Q: The target is a PPOX class F420-dependent oxidoreductase from Actinomycetota.

Target sequence: MDTAELLAARTHGVLVTLKRDGRPQLSNVVYHFDGDRILVSVTDDRAKTRNLRRDPRVSFHVTSEDYWTYVVVEGDAELSEVAGDPHDSTVDELVELYRSIQGEHSDWSDFRRAMVAERRVVLRIPVERTYGQV

Starting minibinder sequence: RLSSDEVFDILEDMVSRHPDELREVRRLIRRYRRAGRLTPSQLRRIYRQFLRSVDELGLSDDEDFNAMEDILEIIILTFDENQ

Here is the predicted structure of the unmutated complex.
């Protein structure tokens, strides 16, 4: 098993962002690995998102359930525009992200409106460096 | 046995009036989700209400409140995965 295989096989990880004083804030998240980047749906006005707008450095931890294998991904975060319209490109990305994680939504029109109401953003983490045991 | 809408009304009222009661909020959401009494759409509406209530308290940077928000988000995104 290699790093890309572990990232593709899992859906849960720990996002590490930096608070104002430089201390890490760790967040349990659901993600999708598209072969190049780790993708996470976030809400613009959440603490982890504010941390990333101030300091884009991310560490992202993914492990097997038994802790025999794990990887840390390091990269500088990229954030999409905030979802502003149900048919903007951010919401299109959020639809595809949901489809990658969960499959078809029972009501895509309602989902698109919810993404706007929640002020959703796509967090993209390029895999710039890794370490761990795989 | 309560309907899905009745459960939603109880939870919406709880997160509006007592968002700082994190253990109770978490307990009720977990209980009603396990019982199949909440839809994904209802959970998303509870999440938005919780975010509004936390912001009104000035606690949007509090780590325990952010952890609860993370938990709600995970539940929404993985609702059908563990059913």
């Amino acid at each position: 098993m290699d790093t890309a295989e572990l990232l593709a096989a899992r859906t849960h990880g720990v996002l590490v962002t930096l608070k104002r004083d430089g201390r890490p804030q760790l967040s349990n998240v659901v993600y999708h690995f598209d072969g190049d980047r780790i993708l996470v749906s976030v809400t613009d006005d959440r603490a982890k998102t504010r941390n990333l707008r101030r300091d884009p450095r991310v560490s992202f931890h993914v492990t097997s359930e038994d802790y025999w294998t794990y990887v840390v991904v390091e990269g500088d975060a990229e954030l999409s525009e905030v979802a502003g319209d149900p048919h903007d490109s951010t919401v299109d990305e959020l639809v595809e992200l949901y489809r990658s994680i969960q499959g078809e939504h029972s009501d895509w029109s309602d989902f698109r409106r919810a993404m706007v109401a929640e002020r959703r953003v796509v967090l993209r983490i390029p895999v710039e460096r890794t370490y761990g045991q795989v | 046995r309560l309907s899905s809408d009745e459960v939603f009304d109880i939870l919406e009222d709880m997160v509006s009036r007592h968002p700082d009661e994190l253990r109770e909020v978490r307990r009720l959401i977990r209980r009603y989700r396990r019982a199949g009494r909440l839809t994904p759409s209802q959970l998303r509406r509870i999440y938005r209400q919780f975010l509004r209530s936390v912001d009104e308290l000035g606690l949007s940077d509090d780590e325990d409140f952010n952890a609860m928000e993370d938990i709600l988000e995970i539940i929404i995104l993985t609702f059908d995965e563990n059913q």

A: Every structure and binding outcome here is computed, not measured.

Q: Binder loop residue S60 makes a backbone hydrogen bond with target R50. If S60D is the only difference, does predicted binding stay the same?

A: Yes, about the same, so the starting sequence remains the working design. D60 only grazes target A47 and R50, suggesting that bond is dispensable.

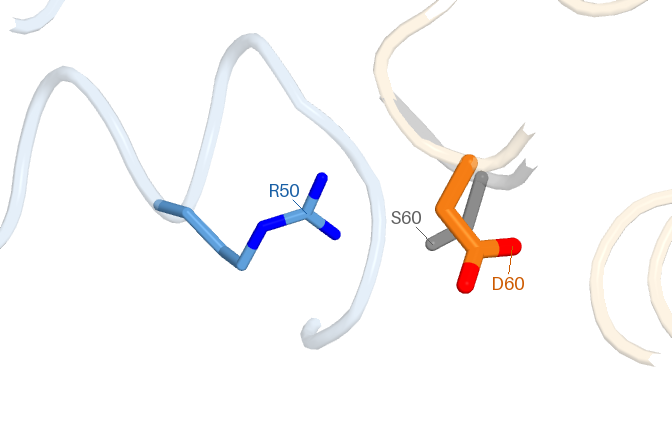
S60D beside target R50, with the old side chain gray, the new one orange and the target blue. In every panel, a dashed line is a polar contact in that particular model; the text follows the consensus of the predictions, so the two can differ.

Q: Binder R48, in helix 3, rests against target A117 and forms a salt bridge with target E118. Is R48K a stronger binder?

A: No, it is predicted to be equivalent, and is not kept. Lysine loses the bridge, but its positive charge may suffice near target E118.

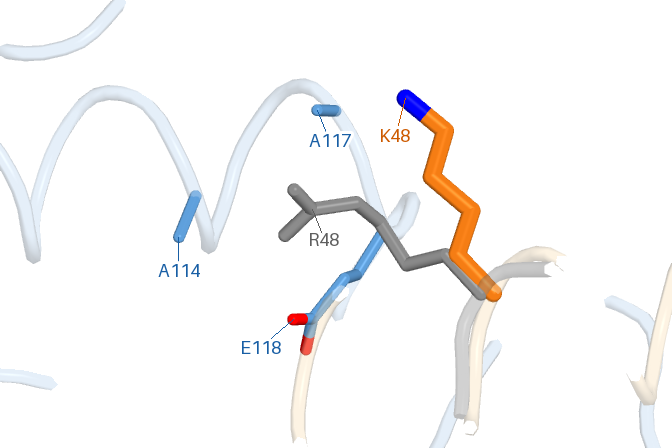
R48K near target A114, A117 and E118.

Q: Binder S41 grazes target D110, while E69 pairs with target R46, and E73 with target R46, K48 and R120. Does combining S41F, R48K, E69Y and E73A leave binding intact?

A: No, predicted binding is impaired. Y69 still touches target R46, but removing two acids from this basic patch plausibly hurts.

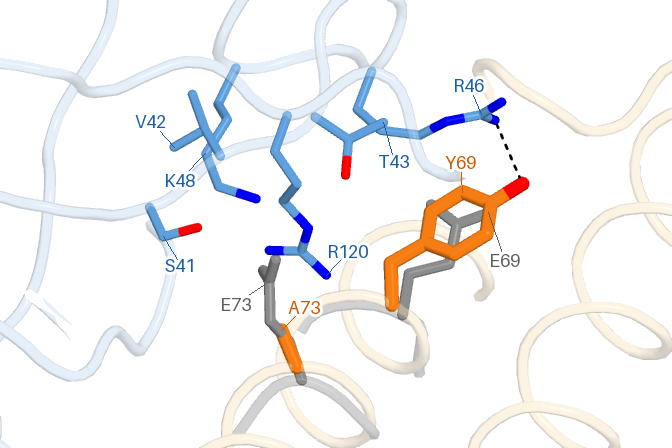
E73A and E69Y near target R46, K48 and R120.

Q: Binder L77 contacts target Y98 and Q102. With R48M, E69H, E73Y and L77I, does binding stay the same?

A: No, it is predicted to decrease. Y73 hydrogen-bonds to target S41 and I77 reaches target V30 and I101, apparently too little to offset the lost salt bridges.

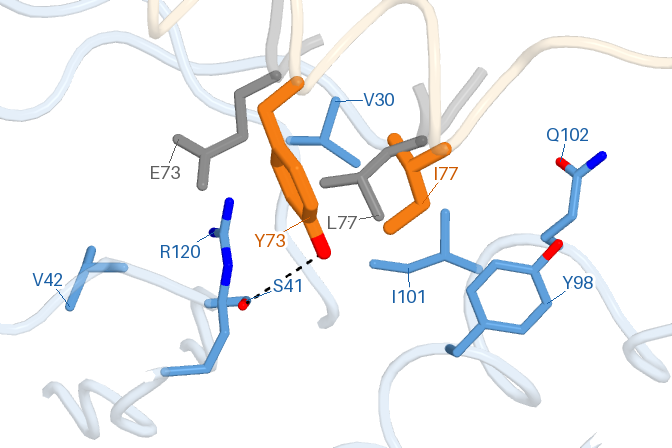
E73Y and L77I near target V30, S41, I101 and R120.

Q: Binder I71, in helix 4, has no lasting target contact. Is I71L a stronger binder?

A: No, the prediction is about equal, and I71 stays. Leucine does not engage the target either, which probably explains the tie.

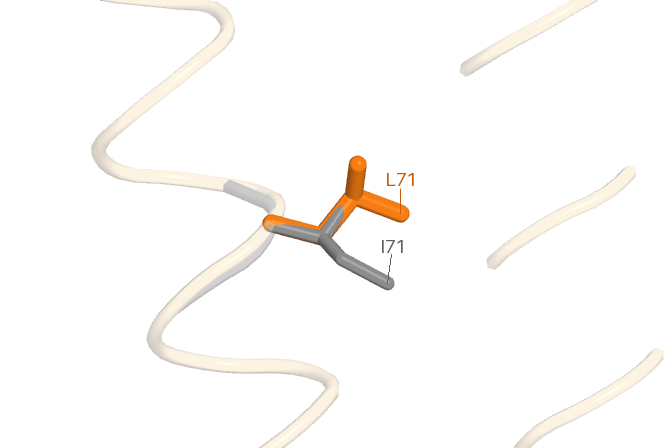
I71L, with no target residue close enough to draw.

Q: Binder T78, also in helix 4, brushes target H12, V30 and Q102. Does T78E leave binding intact?

A: Yes, and predicted binding improves, so T78E enters the working design. E78 only brushes target Q102. Binder D80 gains a hydrogen bond to target Y98, but other contacts disappear, leaving the gain unexplained.

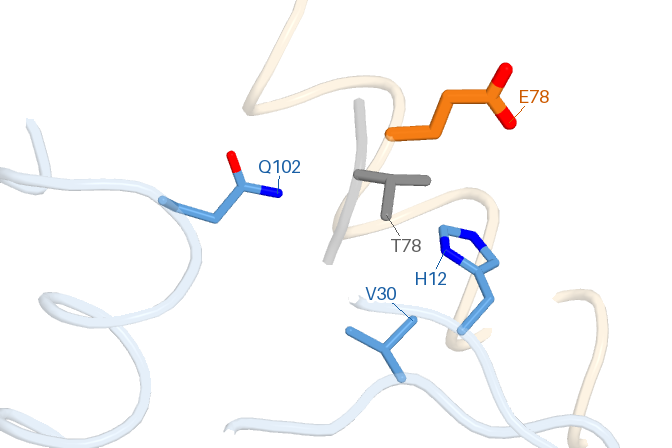
T78E near target H12, V30 and Q102.

Q: Binder R48 still bridges to target E118. If R48H is the only change, does binding hold steady?

A: No, it is expected to fall. Histidine hydrogen-bonds to target E118 but is mostly uncharged, which probably weakens the attraction.

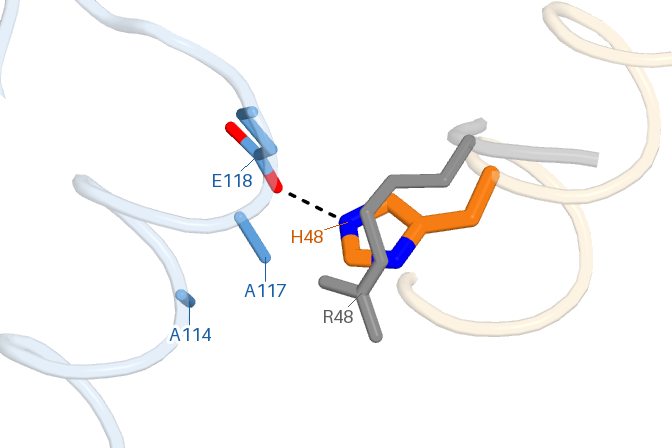
R48H near target A114, A117 and E118.

Q: Binder Y47, in helix 3, hydrogen-bonds to target T43 and R46 and leans on target E118. Is Y47F a stronger binder?

A: Yes, it is predicted to be stronger, and is kept. F47 loses the hydrogen bonds but stays against target E118, while target R46 trades binder D70 and E73 for binder D55. Perhaps the hydroxyl's bonds do not repay the cost of shedding water.

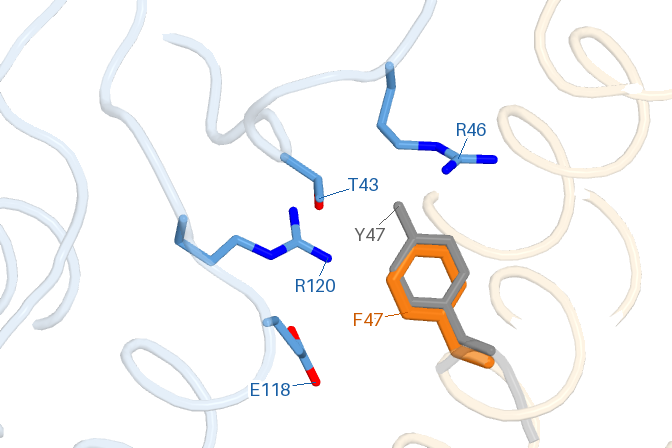
Y47F near target T43, R46, E118 and R120.

Q: Binder F47 now touches target E118, E63 pairs with target K19, L77 meets target V30, Y98 and Q102, and E78 hydrogen-bonds to target H12. Do F47Y, E63D, L77M and E78S leave binding intact?

A: No, predicted binding drops sharply. D63 keeps its salt bridge, but M77 and S78 lose the hydrogen bonds to target Q102 and H12. Undoing two earlier gains probably contributes.

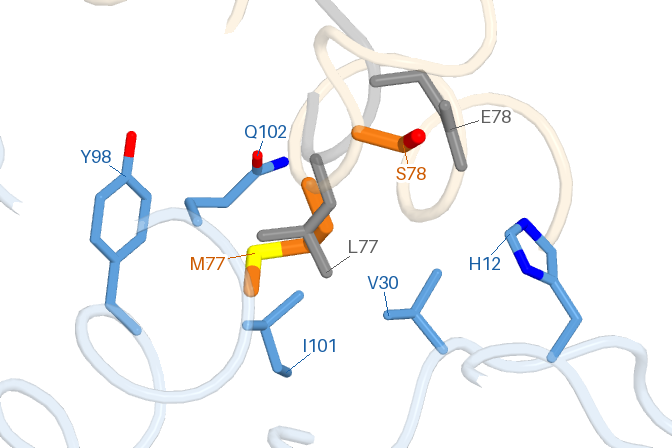
L77M and E78S near target H12, V30, Y98 and Q102.

Q: Binder R1 skims target I101 and Q102, while binder R48, D61 and E63 pair with target E118, R50 and K19, respectively. With R1K, R48Q, D61K and E63I, is binding unchanged?

A: No, modelled binding decreases. K1 and Q48 hydrogen-bond to target Q102 and E118, likely a poor exchange for those salt bridges.

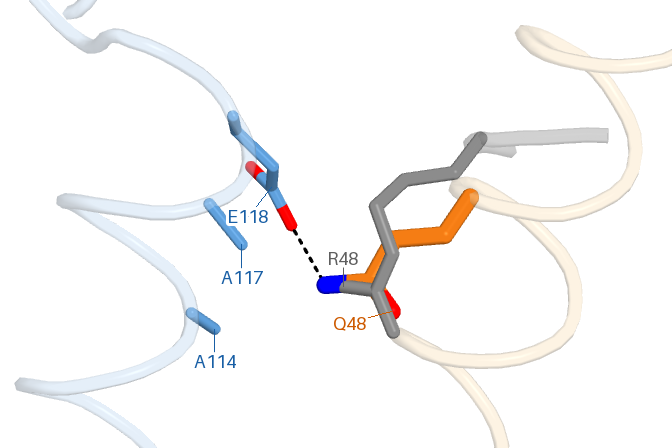
R48Q near target A114, A117 and E118.

Q: Binder R44 pairs with target E118 and D70 with target K48, while S60 bonds to target R50 and I74 lies against target N28 and V30. Is the candidate with R44K, S60F, D70P and I74N stronger?

A: No, it is predicted to be far weaker, with no reliable placement on the target. Proline may disrupt helix 4, though no mutation can be singled out.

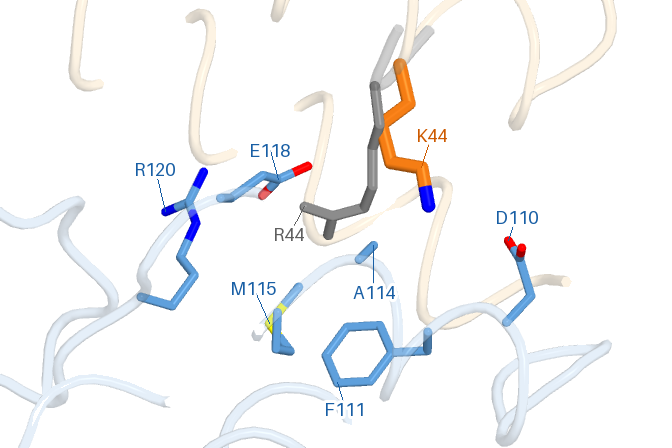
R44K, overlaid on the earlier design's pose, near target D110, E118 and R120.

Q: Binder L77, in helix 4, sits against target V30, Y98 and Q102. Does L77F leave binding intact?

A: No, it severely impairs predicted binding. F77 exchanges target Y98 for I101, and binder F47 and E69 lose their packing against target E118 and R46. The larger ring may unsettle the fit in this sequence.

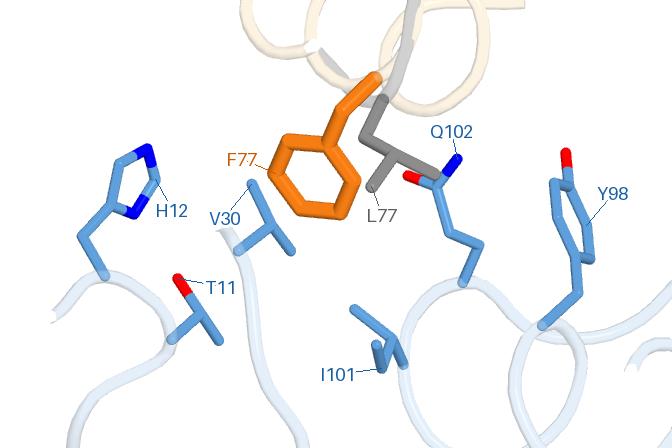
L77F near target V30, Y98, I101 and Q102.

Q: If R48Q alone replaces the arginine contacting target A117 and E118, does binding stay the same?

A: No, the predicted loss is large. Glutamine hydrogen-bonds to target E118, which again seems no substitute for charge.

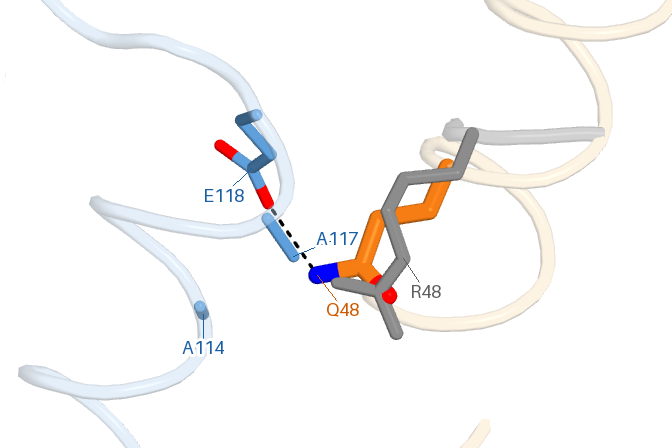
R48Q beside target A114, A117 and E118.

Q: Binder L51 touches target R46, N66 and E78 hydrogen-bond to target Q25 and H12, and L72 has no regular target partner. Is the candidate with L51D, N66Y, L72F and E78S stronger?

A: No, it is computed to be much weaker. Its bound arrangement is too uncertain for contacts to explain why.

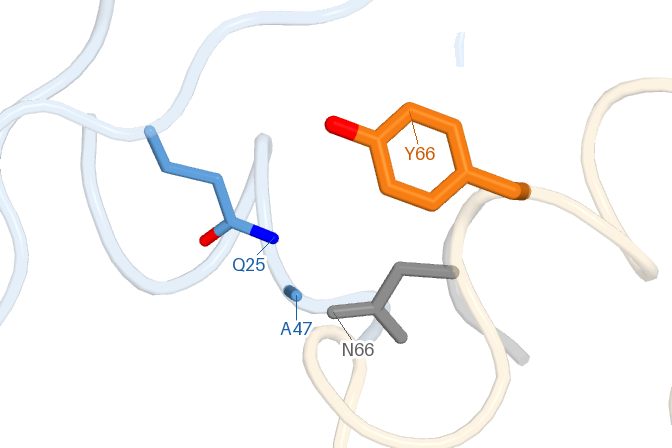
N66Y, overlaid on the earlier design's pose, near target Q25 and A47.

Q: Does R48Y, replacing the arginine paired with target E118, leave binding intact?

A: No, predicted binding suffers greatly. Tyrosine touches target E118 and hydrogen-bonds to target R120, but binder F47 and L51 lose their packing. Bulk may compound the missing charge.

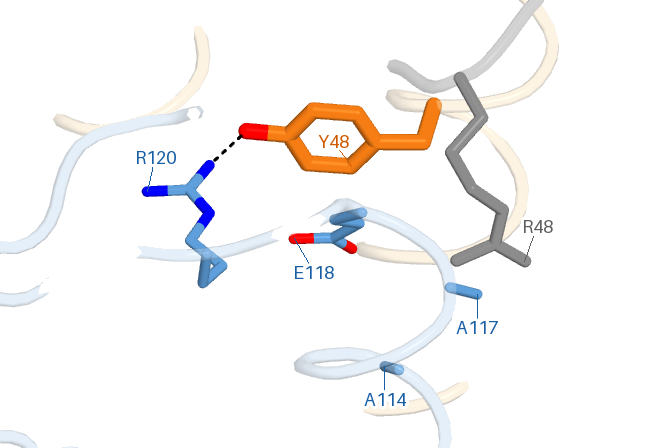
R48Y near target A117, E118 and R120.

Q: Binder S41 grazes target D110, F47 touches target E118, and D61 and E73 pair with target R50 and R120. With S41N, F47W, D61T and E73R, does binding hold steady?

A: No, it is predicted to decline, and the binder shifts. W47 hydrogen-bonds to target E118, but T61 meets target R50 without a salt bridge, and R73 probably repels target R120.

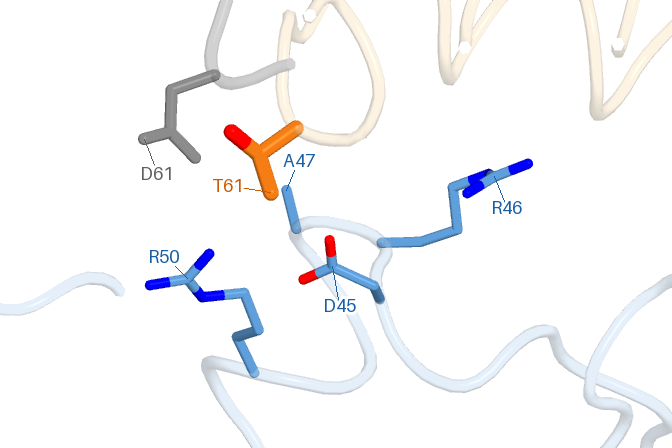
D61T near target D45, R46, A47 and R50.

Q: Binder loop residue D61 forms a salt bridge with target R50. Is D61E a stronger binder?

A: No, it is predicted to be weaker. E61 keeps the bridge and touches target A47, but binder S60, N66 and L77 lose contacts. The longer side chain may nudge the binder out of register.

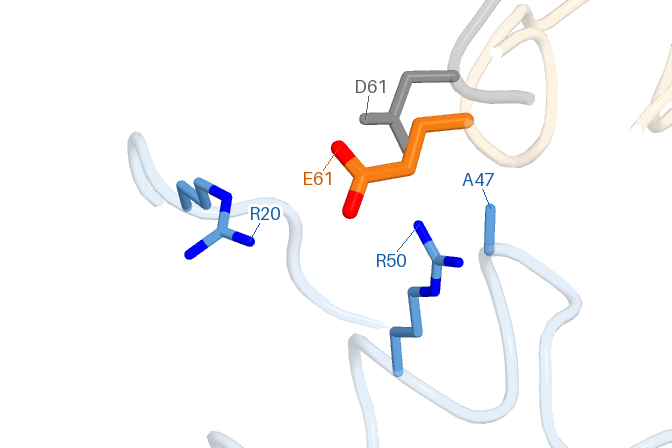
D61E near target R20, A47 and R50.

Q: Binder R31 has no lasting target contact, S60 bonds to target R50, E69 pairs with target R46, and L77 meets target V30, Y98 and Q102. Do R31K, S60G, E69L and L77F leave binding intact?

A: Yes, and predicted binding improves, making this the working design. K31 stays off the target, G60 keeps the backbone bond, L69 lies against target R46, and F77 contacts target H12, V30, I101 and Q102. Since L77F alone is strongly unfavorable, its companions may help accommodate the ring, though which matters is unresolved.

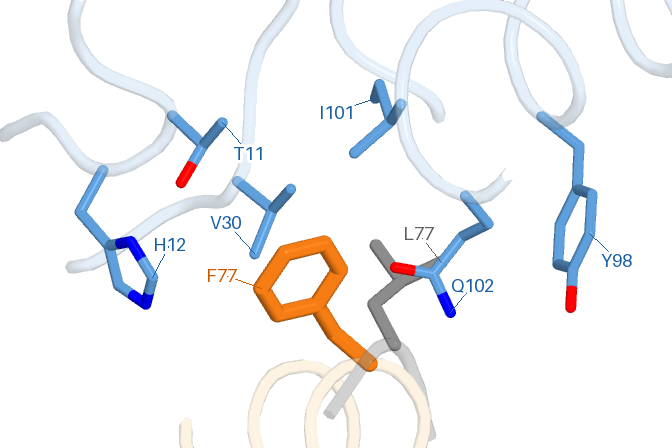
L77F near target H12, V30, I101 and Q102.

Q: Which design is best overall?

A: That last candidate, carrying R31K, Y47F, S60G, E69L, L77F and T78E. It is predicted to bind far better than the start, and its interface is modelled with confidence.

Final sequence: RLSSDEVFDILEDMVSRHPDELREVRRLIRKYRRAGRLTPSQLRRIFRQFLRSVDELGLGDDEDFNAMLDILEIIIFEFDENQ

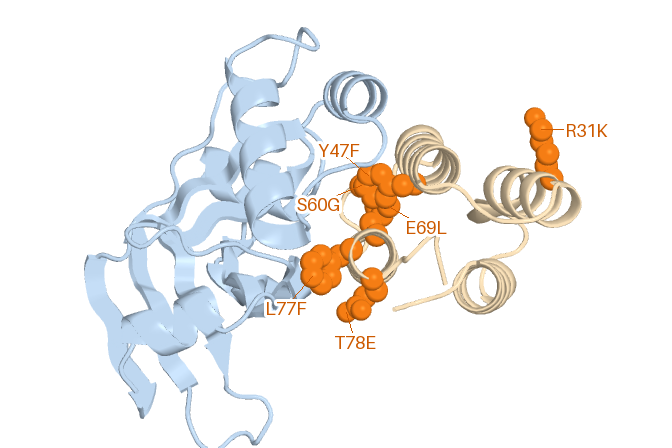
The final complex, with the target pale blue, the binder pale orange and side chains that differ from the start as orange spheres.

Q: What does this target want from a binder?

A: On binder helix 3, the predictions favor a positive charge at 48, which joins R44 in facing target E118, and phenylalanine over tyrosine at 47, against target T43 and E118. Along the following loop and helix 4, they favor acids facing basic residues: D61 with target R50, E63 with target K19, D70 with target R46 and K48, and E73 with target R120. Support for R44 and the last three acids rests only on contacts and combined mutations. Glutamate is also preferred to threonine at binder position 78.

The predictions disfavor neutral replacements at 48, a longer acid at 61, and combinations that strip several salt bridges. They favor F77 only in company, here with K31, G60 and L69, so a side chain's value can depend on the sequence around it.